The target is a TIGR04076 family protein from unclassified Candidatus Bathyarchaeota, possibly a single domain of it.

Target sequence: MLKPGPIFKELAAGTVTPECGRFKVGTEYTSKALNIPDGFCAWAWADIQRDVAHLAMGGDFPWISKKGSMVSCCTDGLRPVVFKLERIE

Starting binder sequence: HKLEAKIFVLEQQSGEVSREVLENKRKYYKVVDFYRDGDKYIYVYKGPKSSGDPYYLYQIFEGDKVYVKGVDLNGKIIARN

Folding the sequences together gives this model.
Amino acid sequence: MLKPGPIFKELAAGTVTPECGRFKVGTEYTSKALNIPDGFCAWAWADIQRDVAHLAMGGDFPWISKKGSMVSCCTDGLRPVVFKLERIE
Amino acid sequence: HKLEAKIFVLEQQSGEVSREVLENKRKYYKVVDFYRDGDKYIYVYKGPKSSGDPYYLYQIFEGDKVYVKGVDLNGKIIARN
């Protein structure tokens, strides 16, 4: 459930919606050969590609209990999107 | 390795949860170099430590595109797009 915070209410232009229009919760993408998936937001890709690359090359993250997985996000200051990443074996 | 990963859109947030994710990423990736090569801007990170062999991760910005490559400690490219 998304709720606008105080900064969103103060600073977002009147036409900006509280939810990012680039993504729909539950949508799945596949990155192949470390490339941006078709239809993926370029901003979000710049933020998560390091995590995608590390996982895809066989790496893991110490704060994530399940090997081959990661939780990452874009850096949209108003309405960030959270992603789960999974290595394809 | 297949060099493939799935990406699932979990949720959209008002910012606070995303900060925790970003804080973990900041302390785990260490920028060890930054330079320009013509119109490209290149950040070099020391790769995450937890598992796998140590490596350098290059993030290459060219206009509105972003590329990545992994380079082992001997200078061999181990993955790229």
């Amino acid at each position: 459930m998304l709720k606008p915070g105080p900064i969103f209410k103060e600073l977002a232009a009147g036409t900006v919606t509280p939810e990012c229009g680039r993504f729909k919760v539950g949508t799945e993408y596949t990155s192949k050969a470390l490339n941006i998936p078709d239809g993926f937001c370029a901003w979000a890709w710049a933020d998560i590609q390091r995590d995608v690359a590390h996982l895809a090359m066989g790496g893991d993250f110490p704060w994530i209990s399940k090997k081959g997985s990661m939780v990452s996000c874009c850096t949209d200051g108003l309405r960030p999107v959270v992603f789960k990443l999974e290595r394809i074996e | 390795h297949k060099l493939e990963a799935k990406i699932f859109v979990l949720e959209q947030q008002s910012g606070e949860v995303s900060r925790e994710v970003l804080e973990n990423k900041r302390k785990y990736y260490k920028v060890v170099d930054f330079y320009r090569d013509g119109d490209k801007y290149i950040y070099v990170y020391k790769g995450p430590k937890s598992s796998g062999d140590p490596y350098y991760l290059y993030q290459i910005f060219e206009g509105d595109k972003v590329y990545v490559k992994g380079v082992d400690l001997n200078g061999k490219i181990i993955a790229r797009n």

All structures and effects described here come from computation, and none has been measured in an experiment.

Val9Ser+Tyr55His, in the binder's first and fourth strands, makes the modelled interaction weaker. Neither the starting design nor this mutant can be placed reliably on the target, so contacts cannot explain the result or divide it between the substitutions. The starting sequence remains the working design.

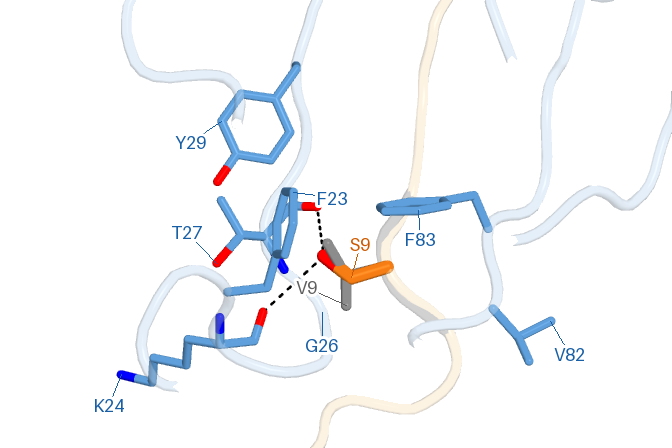
Val9Ser near target Phe23, Thr27 and Phe83, with the old side chain in gray, the new one in orange and target residues in blue. The close-ups each come from a single predicted structure, whose polar contacts are dashed; the text goes by what most predictions agree on, which may be fewer bonds.

Tyr55Asn on its own is computed to be unfavorable. It replaces a large aromatic ring in the fourth strand with a short polar amide. The binder still has no dependable position on the target, so the cause is unclear, and Tyr55 stays.

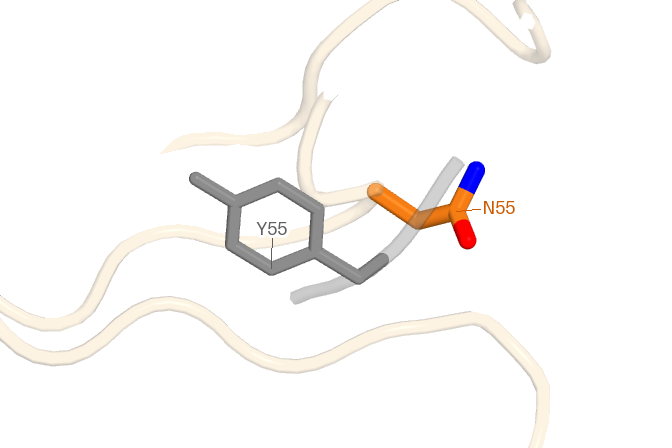
Tyr55Asn, with the old binder laid onto the new pose and no target residue near enough to draw.

With Pro48Glu, in the third strand, the modelled interface improves. The binder now takes up a defined position, though Glu48 itself only grazes target His54 and Gly59. Proline lacks a backbone NH and fits poorly in most strands, so its removal may help the binder's own sheet. This mutant becomes the working design.

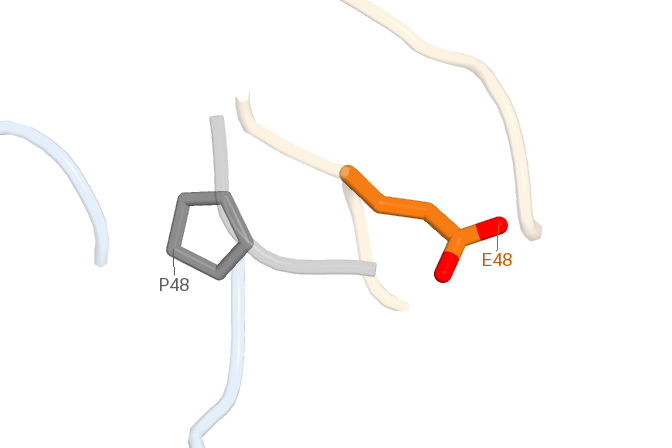
Pro48Glu, with the old binder laid onto the new pose and no target residue within drawing range.

Gln13Met leaves the modelled interaction essentially unchanged. In this binder loop, glutamine rests against target Pro4, Pro18 and Arg79 and hydrogen-bonds to the backbone of Pro18 and Leu78. Methionine gives up those bonds but keeps the packing and a main-chain bond with target Pro80. Elsewhere, binder Ser50 gains a bond to the backbone of target Asp60. The amide's bonds appear dispensable, but with no advantage the substitution is dropped.

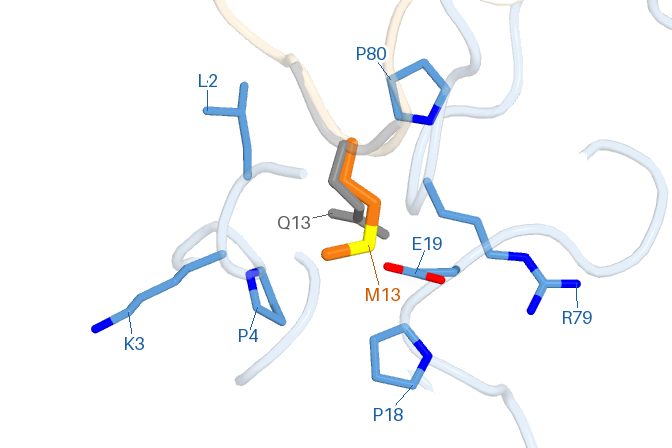
Gln13Met beside target Pro4, Pro18, Arg79 and Pro80.

Tyr28Pro+Arg80Gln brings a large predicted loss. Binder Tyr28, in the helix, had hydrogen-bonded to target His54 and nestled against it, Phe61, Pro62 and Trp63. Arg80, in the sixth strand, had only brushed target Ala33 and Leu34. The mutant can no longer be positioned with confidence. Proline removes the aromatic ring and may distort the helix, making it the likelier cause, though the pair does not establish this. Both are discarded.

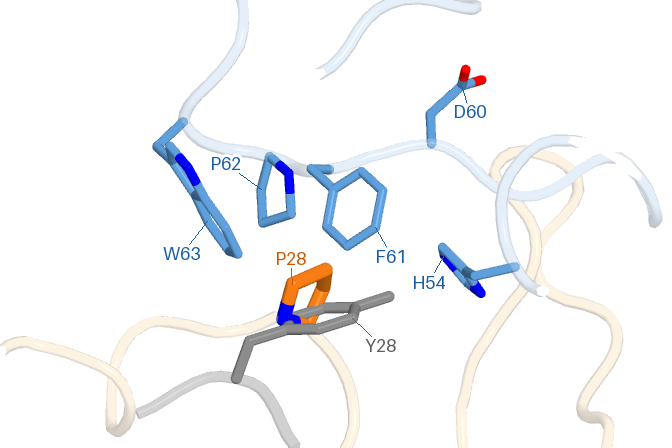
Tyr28Pro near target His54, Phe61, Pro62 and Trp63, with the mutant laid onto the earlier design's pose.

For Gln13Asn+Tyr67Phe, the modelled interaction gets stronger. The shorter Asn13 keeps its packing and hydrogen bond with target Pro18 and its main-chain bond with Pro80, and it exchanges Pro4, Leu78 and Arg79 for contact with Met1. Binder Gln12 now meets target Cys20, and binder Ser14 also bonds to Pro80 through the main chain. In the fifth strand, Phe67 is as marginal to target Gln49 as the tyrosine was. A better-seated loop is plausible, but neither substitution can be credited alone. Both enter the working design.

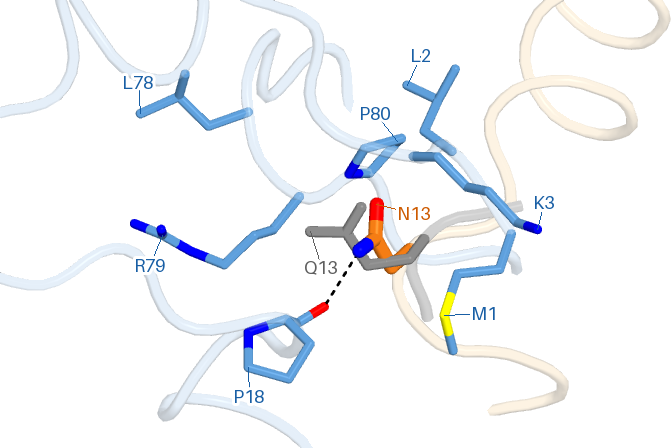
Gln13Asn among target Met1, Pro18, Leu78, Arg79 and Pro80.

The modelled interface deteriorates with Leu10Tyr. Leucine, in the binder's first strand, pairs with target Val82 through the backbone and lies against Val82, Phe83 and Lys84. Tyrosine retains the pairing but loses Lys84, and the main-chain bond between binder Ser14 and target Pro80 disappears. The larger, rigid ring probably fits this stretch less well, and leucine is kept.

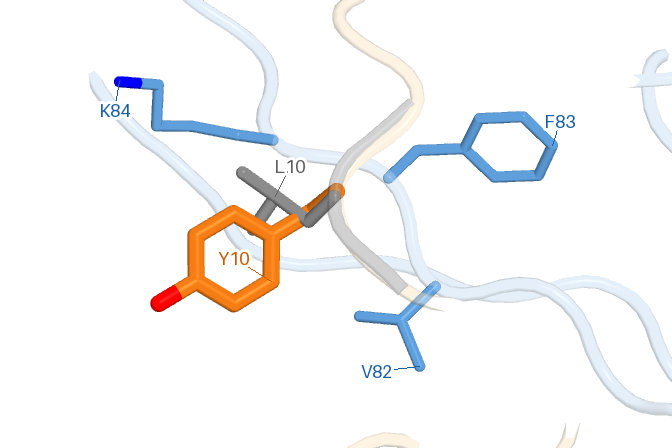
Leu10Tyr against target Val82, Phe83 and Lys84.

Ala79Val, in the sixth strand, is computed to be strongly unfavorable. Alanine sits against target Met57, whereas valine makes no consistent contact. Binder Asn81 also loses its packing and hydrogen bond with target Leu34, and binder Asn13 leaves Pro18. New contacts, from binder Leu57 to target Ala53 and from binder Gln59 to target Ala46 and Gln49, do not compensate. The branched side chain may be too bulky and shift the sheet, so Ala79 stays.

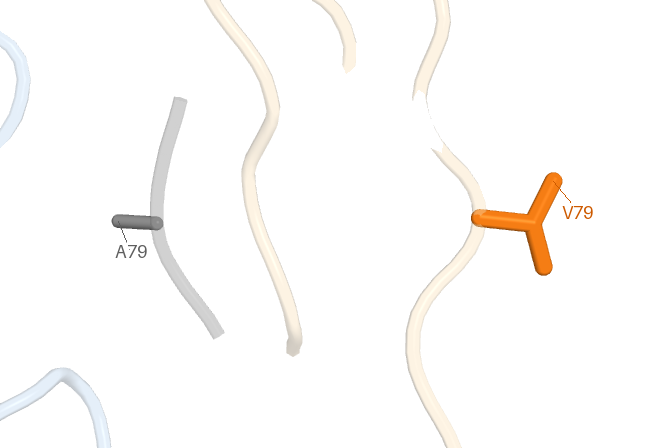
Ala79Val, with the old binder laid onto the new pose and no target residue close enough to show.

Gly47Leu yields a large predicted gain. Glycine at this third-strand position has no lasting contact with the target, while leucine reaches the ring of target His54. The added nonpolar surface probably fills an empty space, and replacing a flexible glycine may also steady the strand. Leu47 joins the working design.

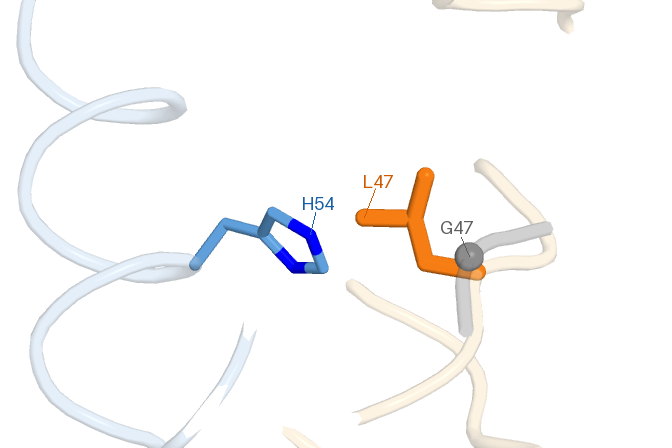
Gly47Leu next to target His54.

Gly15Asn+Lys49Leu makes the modelled interaction stronger. In the helix, Asn15 settles against target Pro80, which glycine hardly reached. In the third strand, Lys49 had skimmed target Met57, Gly58 and Gly59, and Leu49 makes real contact with Met57, a natural partner for a nonpolar side chain. Binder Gln12 loses target Val25, and binder Asn13 loses its packing with Pro18. Either firmer contact could account for the improvement, and both substitutions are carried forward.

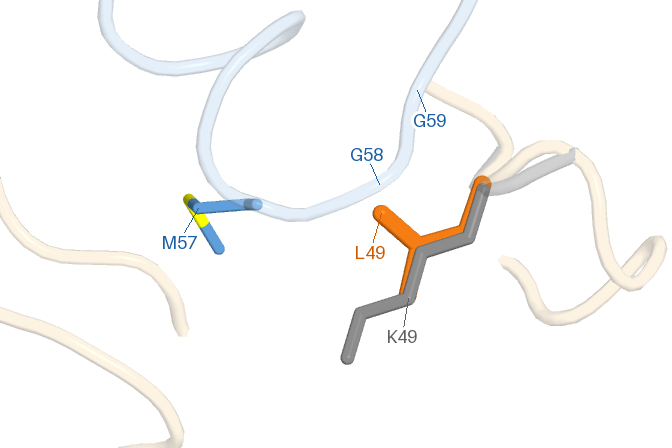
Lys49Leu beside target Met57, Gly58 and Gly59.

Lys6Ile+Phe8Val, both in the first strand, is computed to be about neutral. Ile6 replaces a salt bridge to target Glu28 with simple packing and still touches Ile88. Val8 keeps target Glu28 and Lys84 but falls short of Glu86, and binder Val9 loses its packing with target Thr27. The main-chain bonds to Glu86 and Lys84 survive, suggesting that strand pairing matters more here than these side chains do. The working design is unchanged.

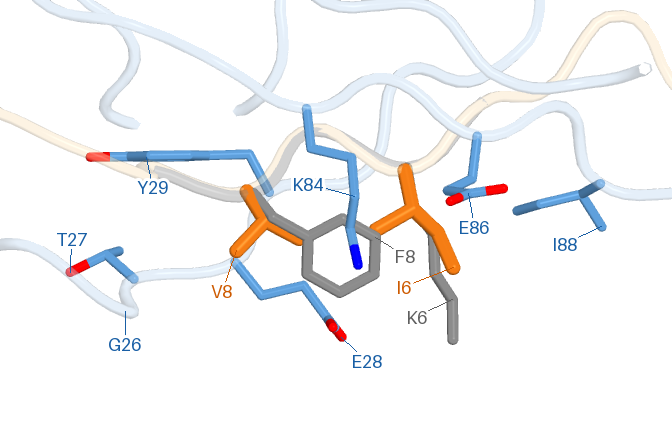
Lys6Ile+Phe8Val facing target Glu28, Lys84, Glu86 and Ile88.

Glu4Tyr+Val66Leu gives no appreciable predicted gain or loss. In the first strand, Tyr4 reproduces glutamate's packing with target Lys32 and Ile88 and its main-chain bond with Ile88. In the fifth, Leu66 keeps valine's contacts with target Ala46 and Gln49 and adds Trp45. Binder Gln59 gains a bond to Gln49, while binder Lys2 loses its packing with target Glu89. Both sites seem to accept larger side chains, but neither substitution is retained.

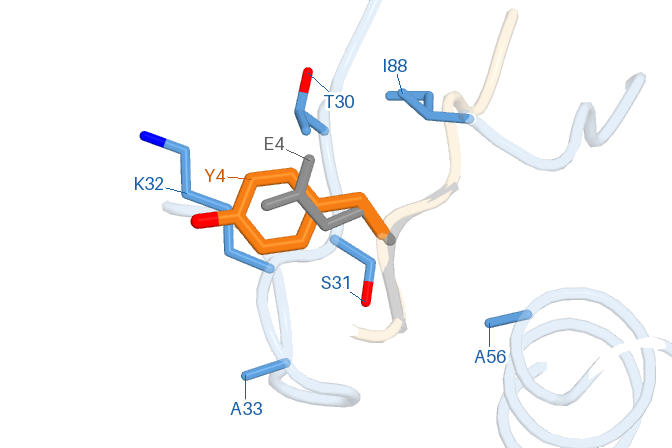
Glu4Tyr near target Lys32 and Ile88.

With Leu3Lys+Leu57Arg, the modelled interface deteriorates sharply. In the loop before the first strand, Lys3 keeps target Leu34 and the backbone pairing with Ala33 and Leu34, but loses Met57. In the fourth strand, Leu57 had lain along target Arg50, whereas Arg57 hydrogen-bonds to His54. Binder Tyr28 loses its His54 bond and its Phe61 contact, and binder Tyr29 loses its bond to the Arg50 backbone. New contacts from binder Leu49 to target Pro62 and binder Gln59 to Arg50 do not make up for this. Positive charge probably suits neither nonpolar Met57 nor the surroundings of Arg50, though the effects cannot be separated. Both leucines stay.

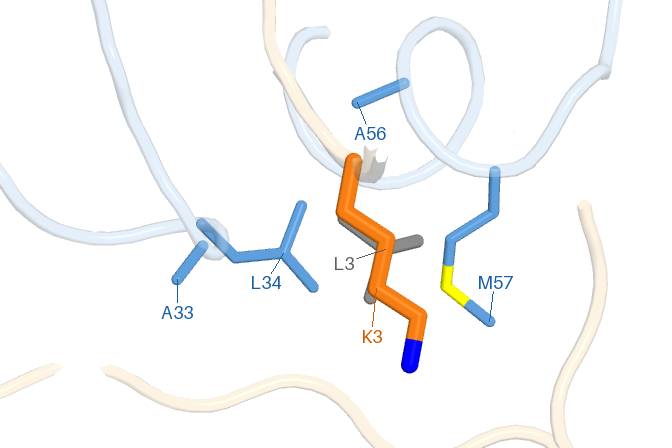
Leu3Lys beside target Ala33, Leu34 and Met57.

Tyr29Lys, just past the helix, makes the modelled interaction much weaker. Tyrosine lies against target Arg50 and Phe61 and hydrogen-bonds to the Asp51 side chain and the backbone of Arg50 and Asp51. Lysine keeps only a glancing contact with Arg50, which may repel it, and forms no salt bridge with Asp51. Binder Leu22 also loses target Thr75, while new packing appears at target Pro18, Val25 and Ala53. The site appears to need both ring and hydroxyl, and the mutant is set aside.

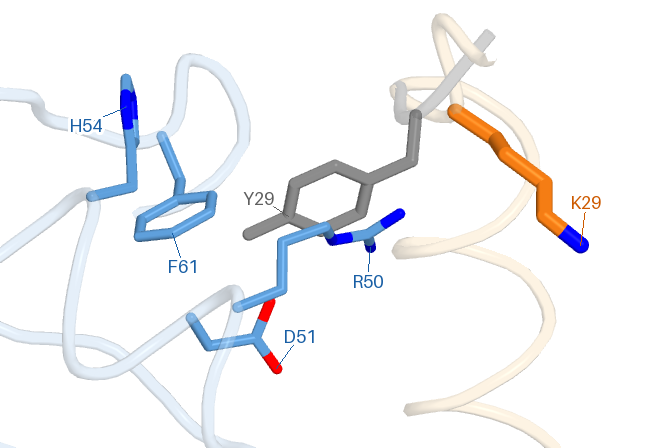
Tyr29Lys among target Arg50, Asp51, His54 and Phe61.

Tyr28Lys produces a large predicted loss. Lysine preserves the hydrogen bond to target His54 and the contacts with Phe61 and Trp63, and even adds packing with His54 and a bond to the Asp60 backbone. It loses Pro62, however, and binder Leu22 leaves target Thr75, while binder Tyr29 gains packing with Asp51. These modest shifts hardly explain the size of the effect. A flexible, charged chain is probably a poor stand-in for a flat ring in this aromatic patch, and Tyr28 is kept.

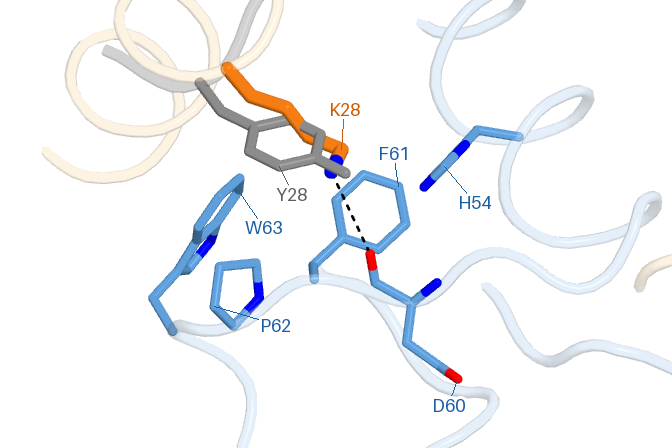
Tyr28Lys against target His54, Asp60, Phe61, Pro62 and Trp63.

Lys6Arg+Phe8Tyr leaves the modelled interface about as good as before. Arg6 maintains the salt bridge with target Glu28 and adds packing against it. Tyr8 keeps phenylalanine's contacts and adds a hydrogen bond to target Glu86, and binder Asn13 regains Pro18. The strand pairing is intact, and the extra polar bond may gain little in competition with water. The pair is not adopted.

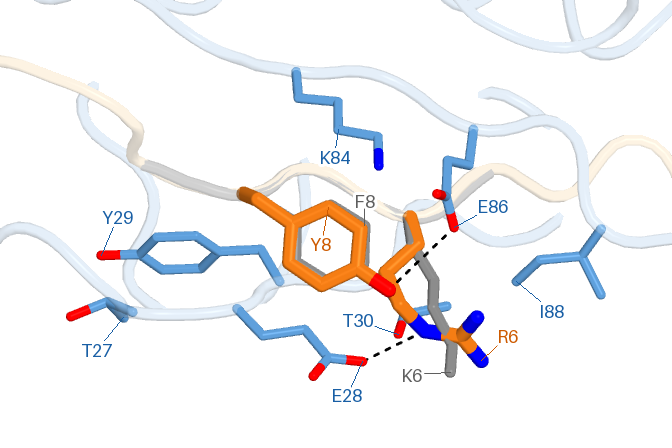
Lys6Arg+Phe8Tyr facing target Glu28, Lys84, Glu86 and Ile88.

The best design overall carries Gln13Asn+Gly15Asn+Gly47Leu+Pro48Glu+Lys49Leu+Tyr67Phe. Its modelled interaction is much stronger than that of the starting design, and its interface is predicted with confidence.

Final binder sequence: HKLEAKIFVLEQNSNEVSREVLENKRKYYKVVDFYRDGDKYIYVYKLELSSGDPYYLYQIFEGDKVFVKGVDLNGKIIARN

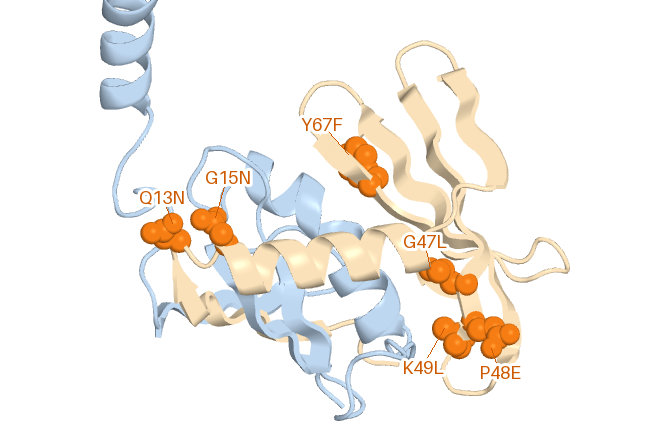
The whole final complex, with the target in pale blue, the binder in pale orange and side chains that differ from the start as orange spheres.

Against this target, the predictions favor a binder whose first strand pairs through the backbone with target Gly26 to Ser31 on one side and Val82 to Ile88 on the other. Binder Ile7 and Val9 supply nonpolar packing around target Phe83, although the mutants do not isolate their contributions. Position 10 does better with leucine than tyrosine. Positions 4, 6 and 8 tolerated the paired substitutions tried, with no net benefit from added polar bonding.

The predictions also favor close coverage of target Arg50 to Trp63. Binder Tyr28 supplies a ring for Phe61, Pro62 and Trp63, and Tyr29 supplies a ring and hydroxyl for Arg50 and Asp51. Leucine at 47 against His54 gives the clearest predicted gain from a single substitution, and Tyr55 is best left in place. Target Met57 is well served by nonpolar side chains, with leucine at 3 and 49 and a small alanine at 79. Near target Pro80, asparagines at 13 and 15 each belong to a favorable pair.

The models argue against lysine at 28 or 29, positive charges introduced together at 3 and 57, valine's extra bulk at 79, and proline at 48 or, probably, at 28.